# Nanobody substitutions against a Lachnospiraceae PTS sugar transporter subunit IIA

Target sequence: MLKDILAGRIQIADKAENWKKAIAMVIEPMQKDGVVEGRYLQAIYENVAVNGDYFIIMPEFAMPHTRPEYGALKNGLSLLKLREPVTFSSGQKVSYLIGIAATDSDAHVDTLAELVDVLMDEEVLEKLKNADSVEELQEVFA

Starting nanobody, numbered sequentially: QVQLVESGGGLVQAGGSLRLSCAASGSILSDYITGWYRQAPGKQRELVAAIFPGGRTRYADSVKGRFTLSRDNAKNTVYLQMNSLKPEDTAVYYCNVMSPDDYWGQGTQVTVSS

A model of the two together, with the target as the first chain:
């Protein structure tokens, strides 16, 4: 379940200085917990330089990730909610970042299937928008 | 490397129908979620419909009952049937395969005149 793969890696911040800092903020807890290697973040930046904002696959959500061979050691998620949205290079405004690490394509698909189901549910989105503490955010994904 | 090509867009009067296609250059659609997105001028891109590897579909409330997804694995193609079109559906429509590489098509324009 999403709560288990999140493993308490949930943050709220008022804002991020820019989209690169926002990505770093959401990936750092996974690096600290040994879910990803340090090079994972750099690999995400390199992919953005080539492919743009490839991971903005839901309105207001960015899901930074890259291929497992670029440093995903375990399956994991990390959530960052920004009270003030950050603008990505495409002009897309993002209030939620969900860092994704998956060790293989099947795990990636399973995680995305749960995320898409949750995030296309208007009642869940409303709870997510109204959550103003880490504890409330954790309950959305219970 | 997989390429996605959208087709089927065009100009249509309100109440009309269009069928969009997203053709993949490889056999990838049965393994991943395929999403149809749209972006109107000055708006953010939004997910309107998704088809899952097992064939299950999800729709945004704004299109539910009017849009239908289907997949033909033999042709490596996902279809979006759009009925009862409204001027508000005017947008560039993109398909995306939610793999670790997140493949995107270039988009196809849909214009719905009143």
């Amino acid at each position: 379940m999403l709560k288990d793969i999140l493993a308490g890696r949930i943050q709220i911040a008022d804002k991020a200085e820019n989209w690169k800092k926002a990505i770093a903020m959401v990936i750092e807890p996974m690096q600290k917990d040994g879910v990803v290697e340090g090079r994972y973040l750099q690999a995400i930046y390199e992919n953005v330089a080539v492919n743009g904002d490839y991971f903005i696959i839901m309105p207001e959500f960015a899901m930074p990730h890259t291929r497992p061979e670029y440093g995903a050691l375990k399956n994991g998620l990390s959530l960052l909610k920004l009270r003030e949205p950050v603008t990505f290079s495409s002009g897309q405004k993002v209030s939620y970042l969900i860092g994704i690490a998956a060790t293989d394509s099947d795990a990636h698909v399973d995680t995305l299937a749960e995320l898409v189901d949750v995030l296309m549910d208007e009642e869940v989105l409303e709870k997510l928008k109204n959550a103003d503490s880490v504890e409330e955010l954790q309950e959305v994904f219970a | 490397q997989v390429q996605l090509v959208e087709s089927g867009g065009g100009l249509v009067q309100a109440g009309g129908s269009l069928r969009l296609s997203c053709a993949a250059s490889g056999s990838i659609l049965s393994d991943y979620i395929t999403g149809w997105y749209r972006q109107a001028p000055g708006k953010q891109r939004e997910l309107v419909a998704a088809i899952f590897p097992g064939g299950r579909t999800r729709y945004a409330d704004s299109v539910k009952g009017r849009f239908t997804l289907s997949r033909d694995n033999a042709k490596n193609t996902v279809y979006l049937q759009m009925n009862s079109l409204k001027p508000e559906d005017t947008a560039v429509y993109y398909c995306n395969v939610m793999s670790p590489d997140d493949y995107w098509g270039q988009g196809t324009q849909v214009t719905v005149s009143s």

All structures and binding effects described here were computed, and none was measured experimentally.

## Round 1: Pro53Lys + Pro100Trp + Asp101Glu

In the starting nanobody, CDR2 Pro53 grazed target Val109, while in CDR3, Pro100 lay against target His108 and Asp101 formed a salt bridge with target Arg67. The three substitutions were predicted to boost binding, and the variant became the reference for comparison.

Lys53 paired with target Asp106, and Glu101 kept the Arg67 bridge. Trp100 spread across target Thr66, Arg67, Pro68, Ala102, Asp104, Ser105 and His108, hydrogen-bonding to Ser105 and, through its backbone, to target His65. The broad indole ring plausibly helped, although no substitution was tested alone.

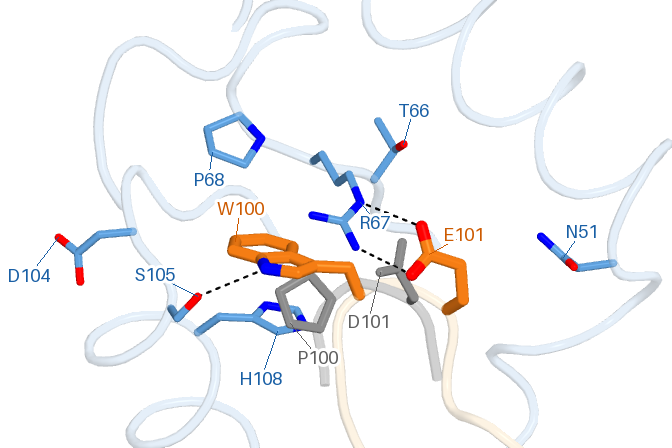
Pro100Trp + Asp101Glu, with old side chains gray, new ones orange and target residues, including Arg67, Pro68 and His108, blue. Only one of the repeated predictions is pictured each time, with dashes for its possible hydrogen bonds; some don't hold up in repeat predictions, and the text doesn't count them.

## Round 2: Phe52Gln + Glu101Leu + Asp102Glu

CDR2 Phe52 covered target Ala113, Val116 and Asp117, and Glu101 paired with target Arg67. CDR3 Asp102 touched target Tyr54 and Ile57 and hydrogen-bonded to His65. Predicted binding diminished, so the reference stood.

Gln52 reached only Ala113, Leu101 traded the salt bridge for contact with target Asn51 and Tyr54, and Glu102 lost the His65 bond. Any of these losses could have contributed.

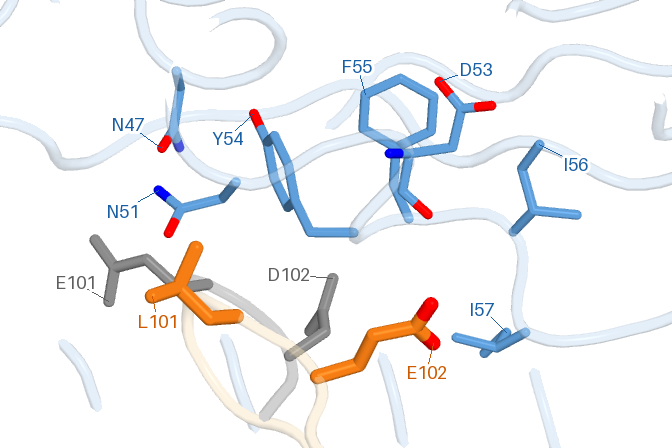
Glu101Leu + Asp102Glu near target Asn51, Tyr54 and Ile57.

## Round 3: Phe52Ala + Asp102Glu

Phe52, over target Ala113, Val116 and Asp117, was replaced together with Asp102, beside target Tyr54, Ile57 and His65. This pair was predicted to diminish binding and was dropped.

The nanobody shifted, placing Ala52 against target Asp117 and Met120 and Glu102 against Asn51 and Tyr54. Removing the aromatic ring may have loosened its seat on the target helix, but Asp102Glu accompanied both Phe52 substitutions and could have been responsible.

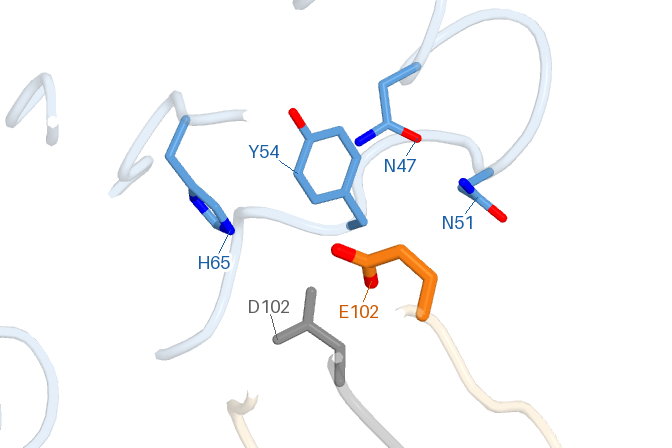
Asp102Glu near target Asn51, Tyr54 and His65, with the old binder overlaid on the new pose.

## Round 4: Asp31Leu

Asp31 in CDR1 made only marginal contact with target Val109. Leucine there was predicted to diminish binding sharply and was not kept.

Leu31 found no stable partner. Elsewhere, binder Asp102 lost contact with target Ile57, and framework Trp104 lost its hydrogen bond to the target Tyr54 backbone. The local contacts did not explain so large an effect.

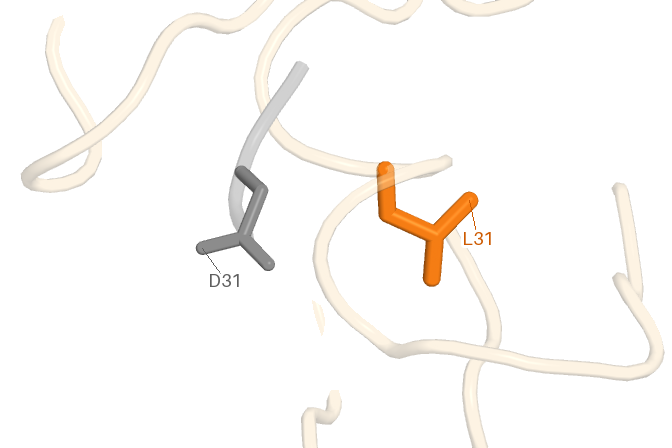
Asp31Leu, with the old binder overlaid on the new pose and no target residue near enough to draw.

## Round 5: Arg56Tyr + Ser99Ala

CDR2 Arg56 formed a salt bridge with target Asp117, and the backbone of CDR3 Ser99 hydrogen-bonded to target His65 and His108. The model predicted diminished binding, leaving the reference unchanged.

Tyr56 offered Asp117 a neutral hydrogen bond, probably a weaker substitute for the charge pair. Ala99 retained only the His108 bond, and binder Asp102 also lost its bond to His65.

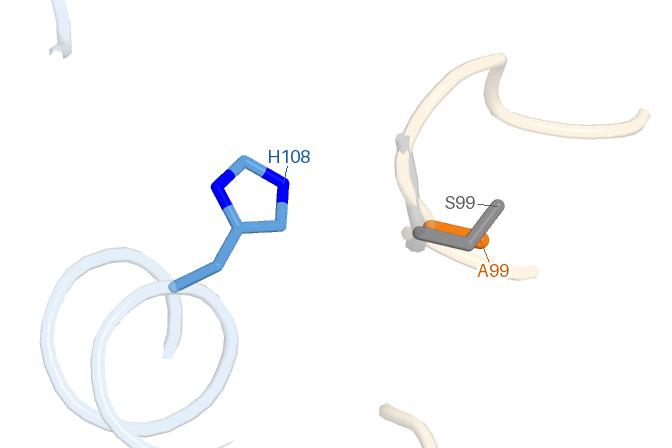
Ser99Ala beside target His108.

## Round 6: Ser99Thr + Glu101Lys

These substitutions affected Ser99, with its backbone bonds to target His65 and His108, and Glu101, the partner of target Arg67. Together they were predicted to diminish binding greatly and were discarded.

In a shifted pose, Thr99 touched target Val109 and lost both histidine bonds, while Lys101 made only a backbone hydrogen bond to Arg67. Placing a positive charge beside an arginine was a likely cause, though the branched threonine may also have disturbed the loop.

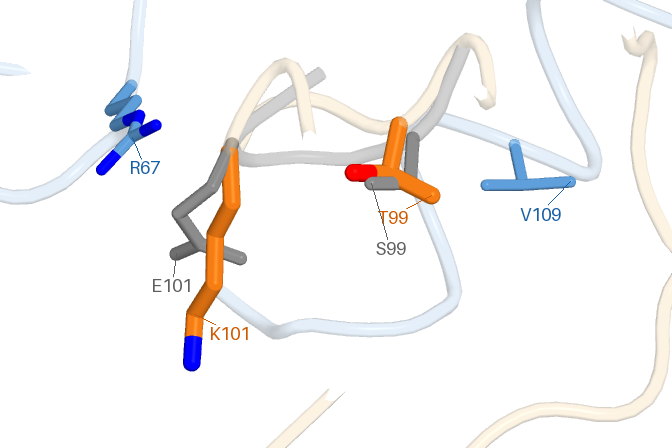
Ser99Thr + Glu101Lys near target Arg67 and Val109, with the old binder overlaid on the new pose.

## Round 7: Arg56Asn + Arg58Tyr + Tyr59Leu

In CDR2, Arg56 and Arg58 both formed salt bridges with target Asp117. Arg58 also bonded to that residue's backbone and lay against target Met120, which Tyr59 brushed. Predicted binding was greatly diminished, and the reference was retained.

The pose moved, with Asn56 touching target Met120, Tyr58 touching Met58, Pro59 and Met120, and Leu59 making no lasting contact. The new packing apparently could not compensate for losing both charged partners of Asp117.

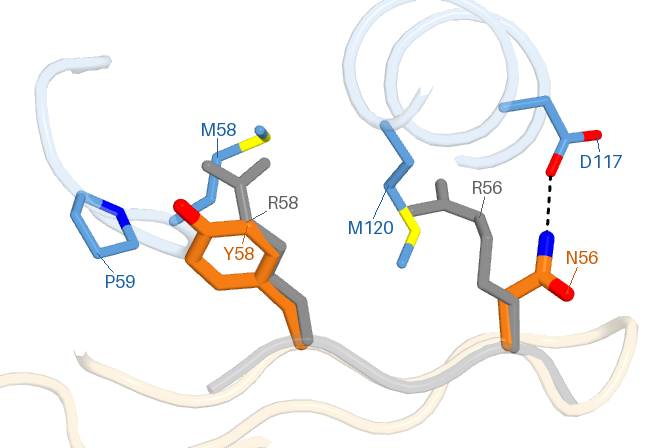
Arg56Asn + Arg58Tyr near target Met58, Pro59, Asp117 and Met120, with the old binder overlaid on the new pose.

## Round 8: Ser99Glu

Ser99 engaged target His65 and His108 through its backbone. Glutamate at this position was predicted to boost binding, and this variant became the reference.

Glu99 kept only the His108 bond, and the bonds from binder Trp100 to target Ser105 and binder Asp102 to target His65 disappeared. However, binder Glu101 gained a hydrogen bond to target Asn47 and packing against Asn47 and Asn51. The benefit may therefore have come indirectly, from a resettling of CDR3.

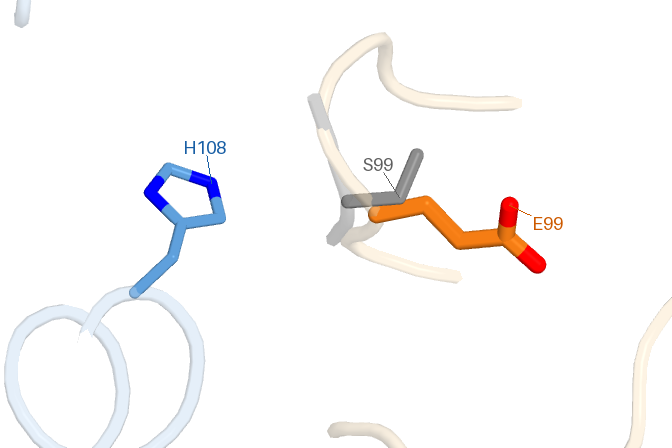
Ser99Glu beside target His108.

## Round 9: Lys53Phe + Tyr59Phe + Trp100Leu

Lys53 paired with target Asp106, Tyr59 skimmed target Met120, and Trp100 covered the target patch around Arg67 and His108. The combination was predicted to diminish binding severely and was set aside.

No reliable pose emerged, so new contacts could not be assigned. Losing the large indole and the polar side chain at position 53 together was a plausible explanation.

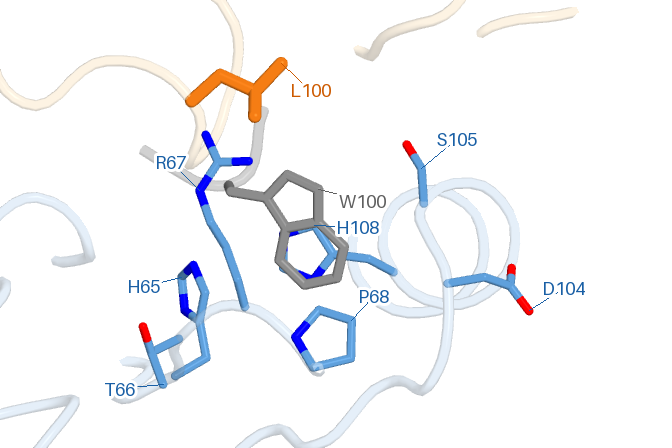
Trp100Leu near target Arg67, Pro68 and His108, with the variant overlaid on the earlier design's pose.

## Round 10: Trp100Ile

Trp100 lay across target Thr66 to Pro68, Ala102, Asp104, Ser105 and His108, with a backbone bond to His65. Replacing it alone greatly diminished predicted binding, and tryptophan stayed.

Ile100 scarcely reached target Arg67, and binder Glu101 lost its contacts with target Asn47 and Asn51. Hydrophobicity alone seemed insufficient at a site that suited a large, flat ring.

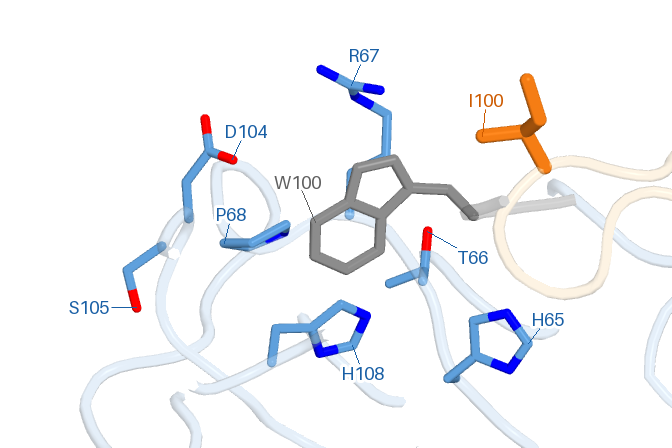
Trp100Ile near target His65, Arg67, Pro68 and His108.

## Round 11: Arg56Met + Asp102Gly

Arg56 was paired with target Asp117, and Asp102 rested against target Tyr54. The two substitutions were predicted to diminish binding and were not carried forward.

Met56 hardly met Asp117, Gly102 had no persistent contact, and binder Met98 lost touch with target Ile57. The missing salt bridge could have contributed, as could the flexibility that glycine adds to a loop.

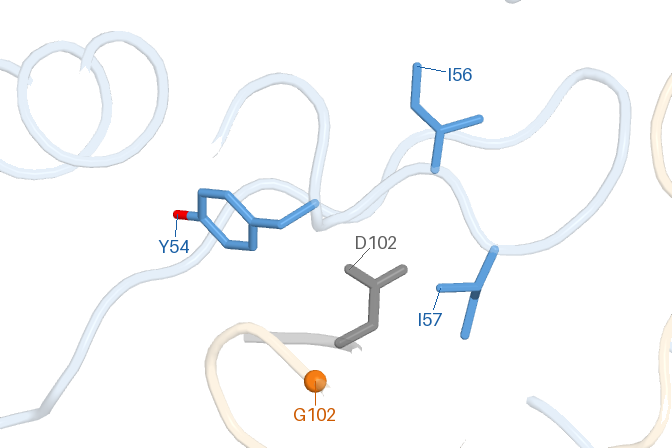
Asp102Gly near target Tyr54, Ile56 and Ile57.

## Round 12: Ile33Phe

CDR1 Ile33 sat against Leu112 and Ala113 on a target helix. With phenylalanine, predicted binding diminished steeply, so isoleucine was retained.

Phe33 contacted target Val116 instead, while binder Phe52 lost its own contact with that residue. The ring was probably too bulky for the site and crowded its neighbor, a cost that a new salt bridge from binder Lys53 to target Asp110 did not offset.

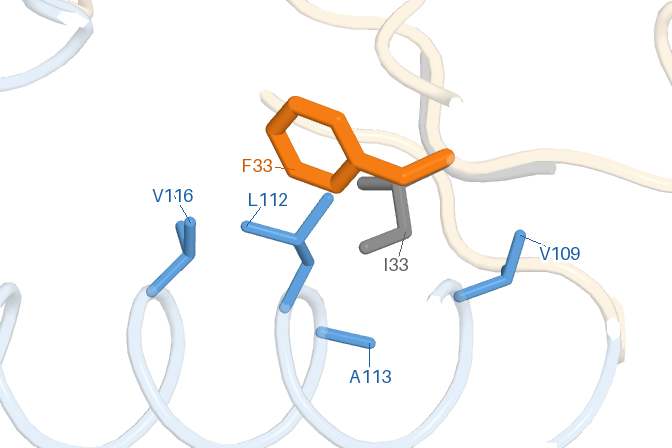
Ile33Phe near target Leu112, Ala113 and Val116.

## Round 13: Ile28Thr + Asp102Ser

CDR1 Ile28 had no stable target contact, and Asp102 leaned on target Tyr54. This pair was predicted to boost binding and gave the new reference.

Thr28 likewise stayed clear of the target, whereas Ser102 hydrogen-bonded to the Tyr54 backbone. A small polar side chain may have suited this target loop, although a contribution from Thr28 could not be excluded.

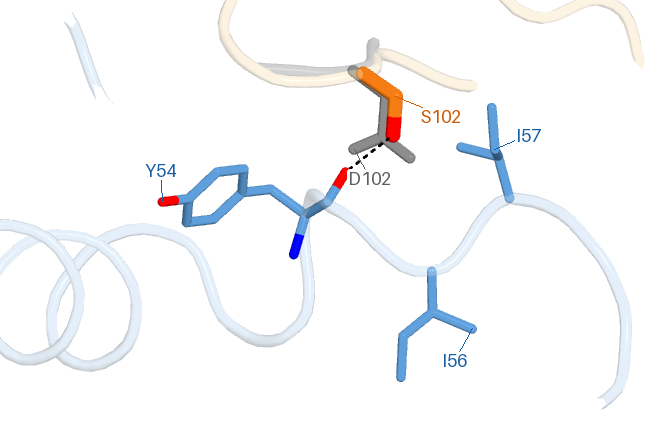
Asp102Ser near target Tyr54, Ile56 and Ile57.

## Round 14: Lys53Leu

Lys53 formed a salt bridge with target Asp106 and lay against target Val109. Leucine was predicted to diminish binding markedly and was rejected.

Leu53 kept only the Val109 contact. Binder Phe52 also lost contact with target Val116, and binder Trp100 with target Ala102. A branched, nonpolar side chain may have fitted poorly beside the charged Asp106.

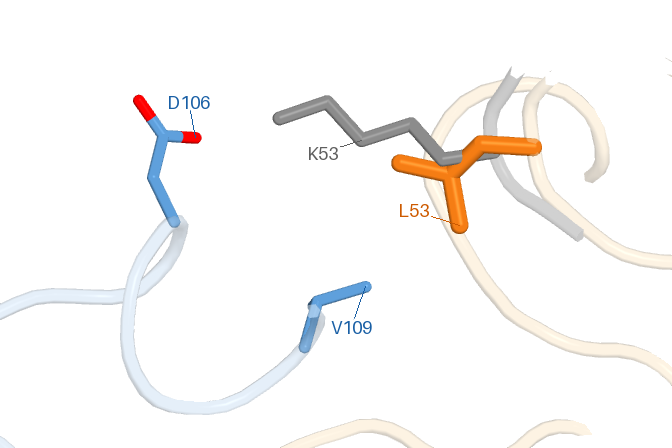
Lys53Leu near target Asp106 and Val109.

## Round 15: Lys53Gln

The same lysine, touching target Asp106 and Val109, was next replaced by glutamine. Predicted binding was essentially unchanged, and the reference kept lysine.

Gln53 retained the Val109 contact without a salt bridge. The lost charge pair was therefore unlikely to explain the leucine result by itself, and a flexible side chain with a polar tip appeared sufficient.

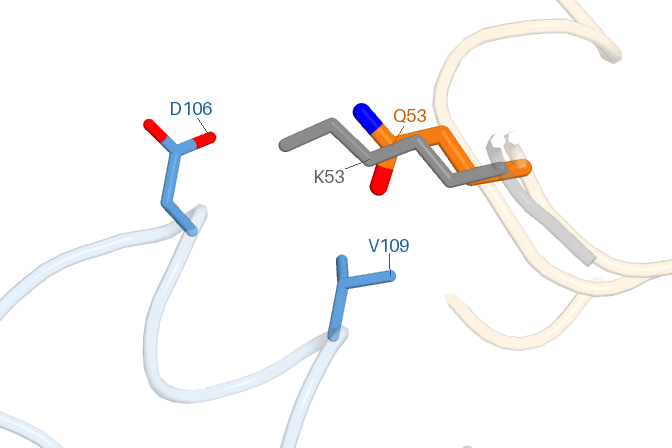
Lys53Gln near target Asp106 and Val109.

## Round 16: Ile33Ala

Ile33 supplied nonpolar contact with target Leu112 and Ala113. Shortening it to alanine was predicted to diminish binding, and the reference remained.

Ala33 made no consistent target contact, presumably because it was too short. Together with the phenylalanine result, this suggested a site suited to an intermediate size.

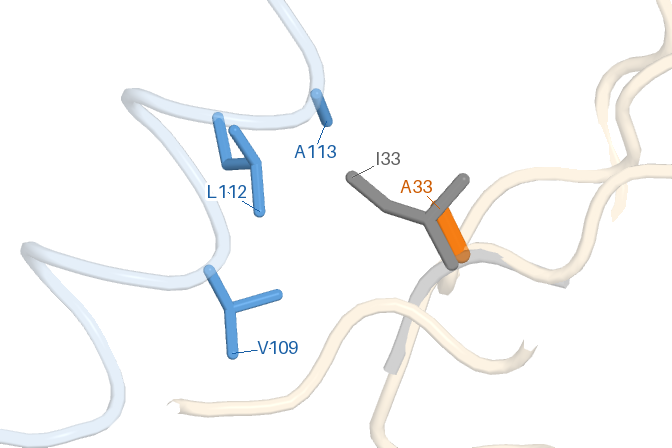
Ile33Ala near target Val109, Leu112 and Ala113.

## Round 17: Arg58Ile + Trp100Thr

Arg58 held target Asp117 by a salt bridge and a hydrogen bond to its backbone, and touched Met120. Trp100 spanned the target patch around Arg67 and His108. Changing both was predicted to diminish binding drastically, and neither substitution was kept.

Ile58 retained only Met120. Thr100 preserved the backbone bond to target His65 but touched just Ser105 and His108, and binder Lys53 lost its bridge to target Asp106. Losing the indole might have sufficed, given round 10, so the cost of Arg58Ile remained uncertain.

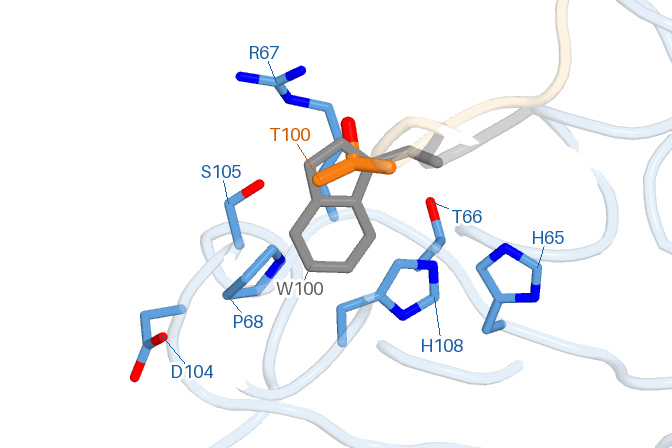
Trp100Thr near target His65, Ser105 and His108.

## Round 18: Asp31Phe + Ile33Leu + Met98Tyr

Asp31 grazed target Val109, Ile33 touched target Leu112 and Ala113, and CDR3 Met98 lay against target Ile57 and Val116. The model predicted diminished binding, and the reference held.

Phe31 remained peripheral, Leu33 exchanged Ala113 for Val116, and Tyr98 contacted target Ile57, His65 and Leu112. Binder Phe52 again lost target Val116, suggesting that the altered shapes disrupted the packing along this helix.

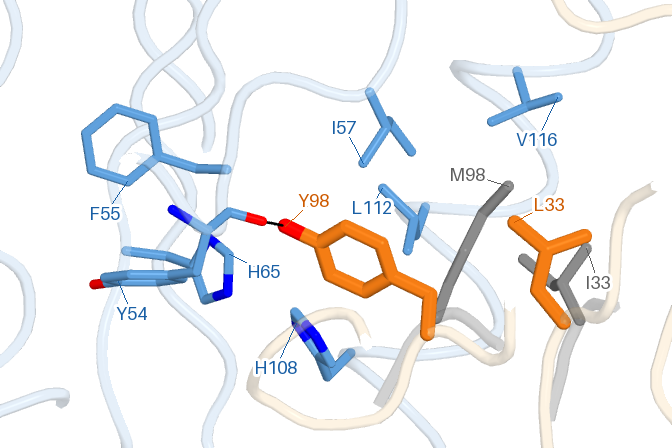
Ile33Leu + Met98Tyr near target Ile57, His65, Leu112 and Val116.

## The best design and what the predictions favored

The round 13 variant was best overall, carrying Ile28Thr + Pro53Lys + Ser99Glu + Pro100Trp + Asp101Glu + Asp102Ser. It was predicted to boost binding greatly over the starting nanobody, with a confidently modelled interface.

Final sequence: QVQLVESGGGLVQAGGSLRLSCAASGSTLSDYITGWYRQAPGKQRELVAAIFKGGRTRYADSVKGRFTLSRDNAKNTVYLQMNSLKPEDTAVYYCNVMEWESYWGQGTQVTVSS

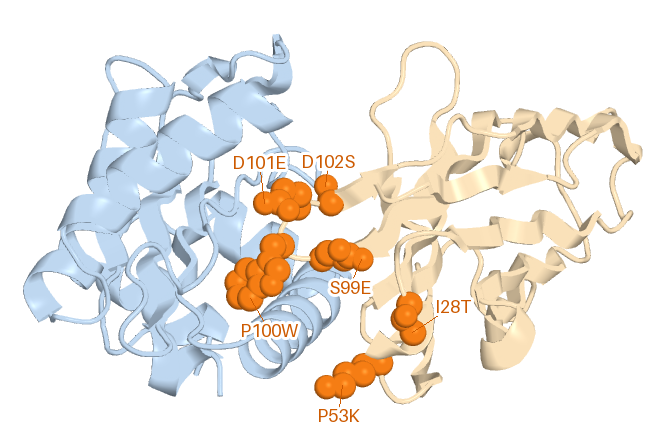
The whole final complex, with the target pale blue, the binder pale orange and side chains that differ from the start as orange spheres.

The predictions most clearly favored a large aromatic at binder position 100, where tryptophan covered the target's His65 to Pro68 loop and the region around His108. On the nonpolar helical face formed by target Leu112, Ala113 and Val116, they favored isoleucine at binder position 33, supported by Phe52 and Met98. Binder position 53, beside target Asp106, accepted either lysine or glutamine. Glutamate was favored at position 99, apparently through its effect on the loop.

Evidence from combined substitutions also favored binder Arg56 and Arg58 against target Asp117, an acidic residue at position 101 against target Arg67, and a small polar residue at position 102 beside the target Tyr54 backbone. The predictions argued against smaller side chains at position 100, a bulkier or much shorter one at 33, and leucine at 31 or 53. Less directly, they argued against removing the positive charges facing target Asp117 or placing one next to target Arg67.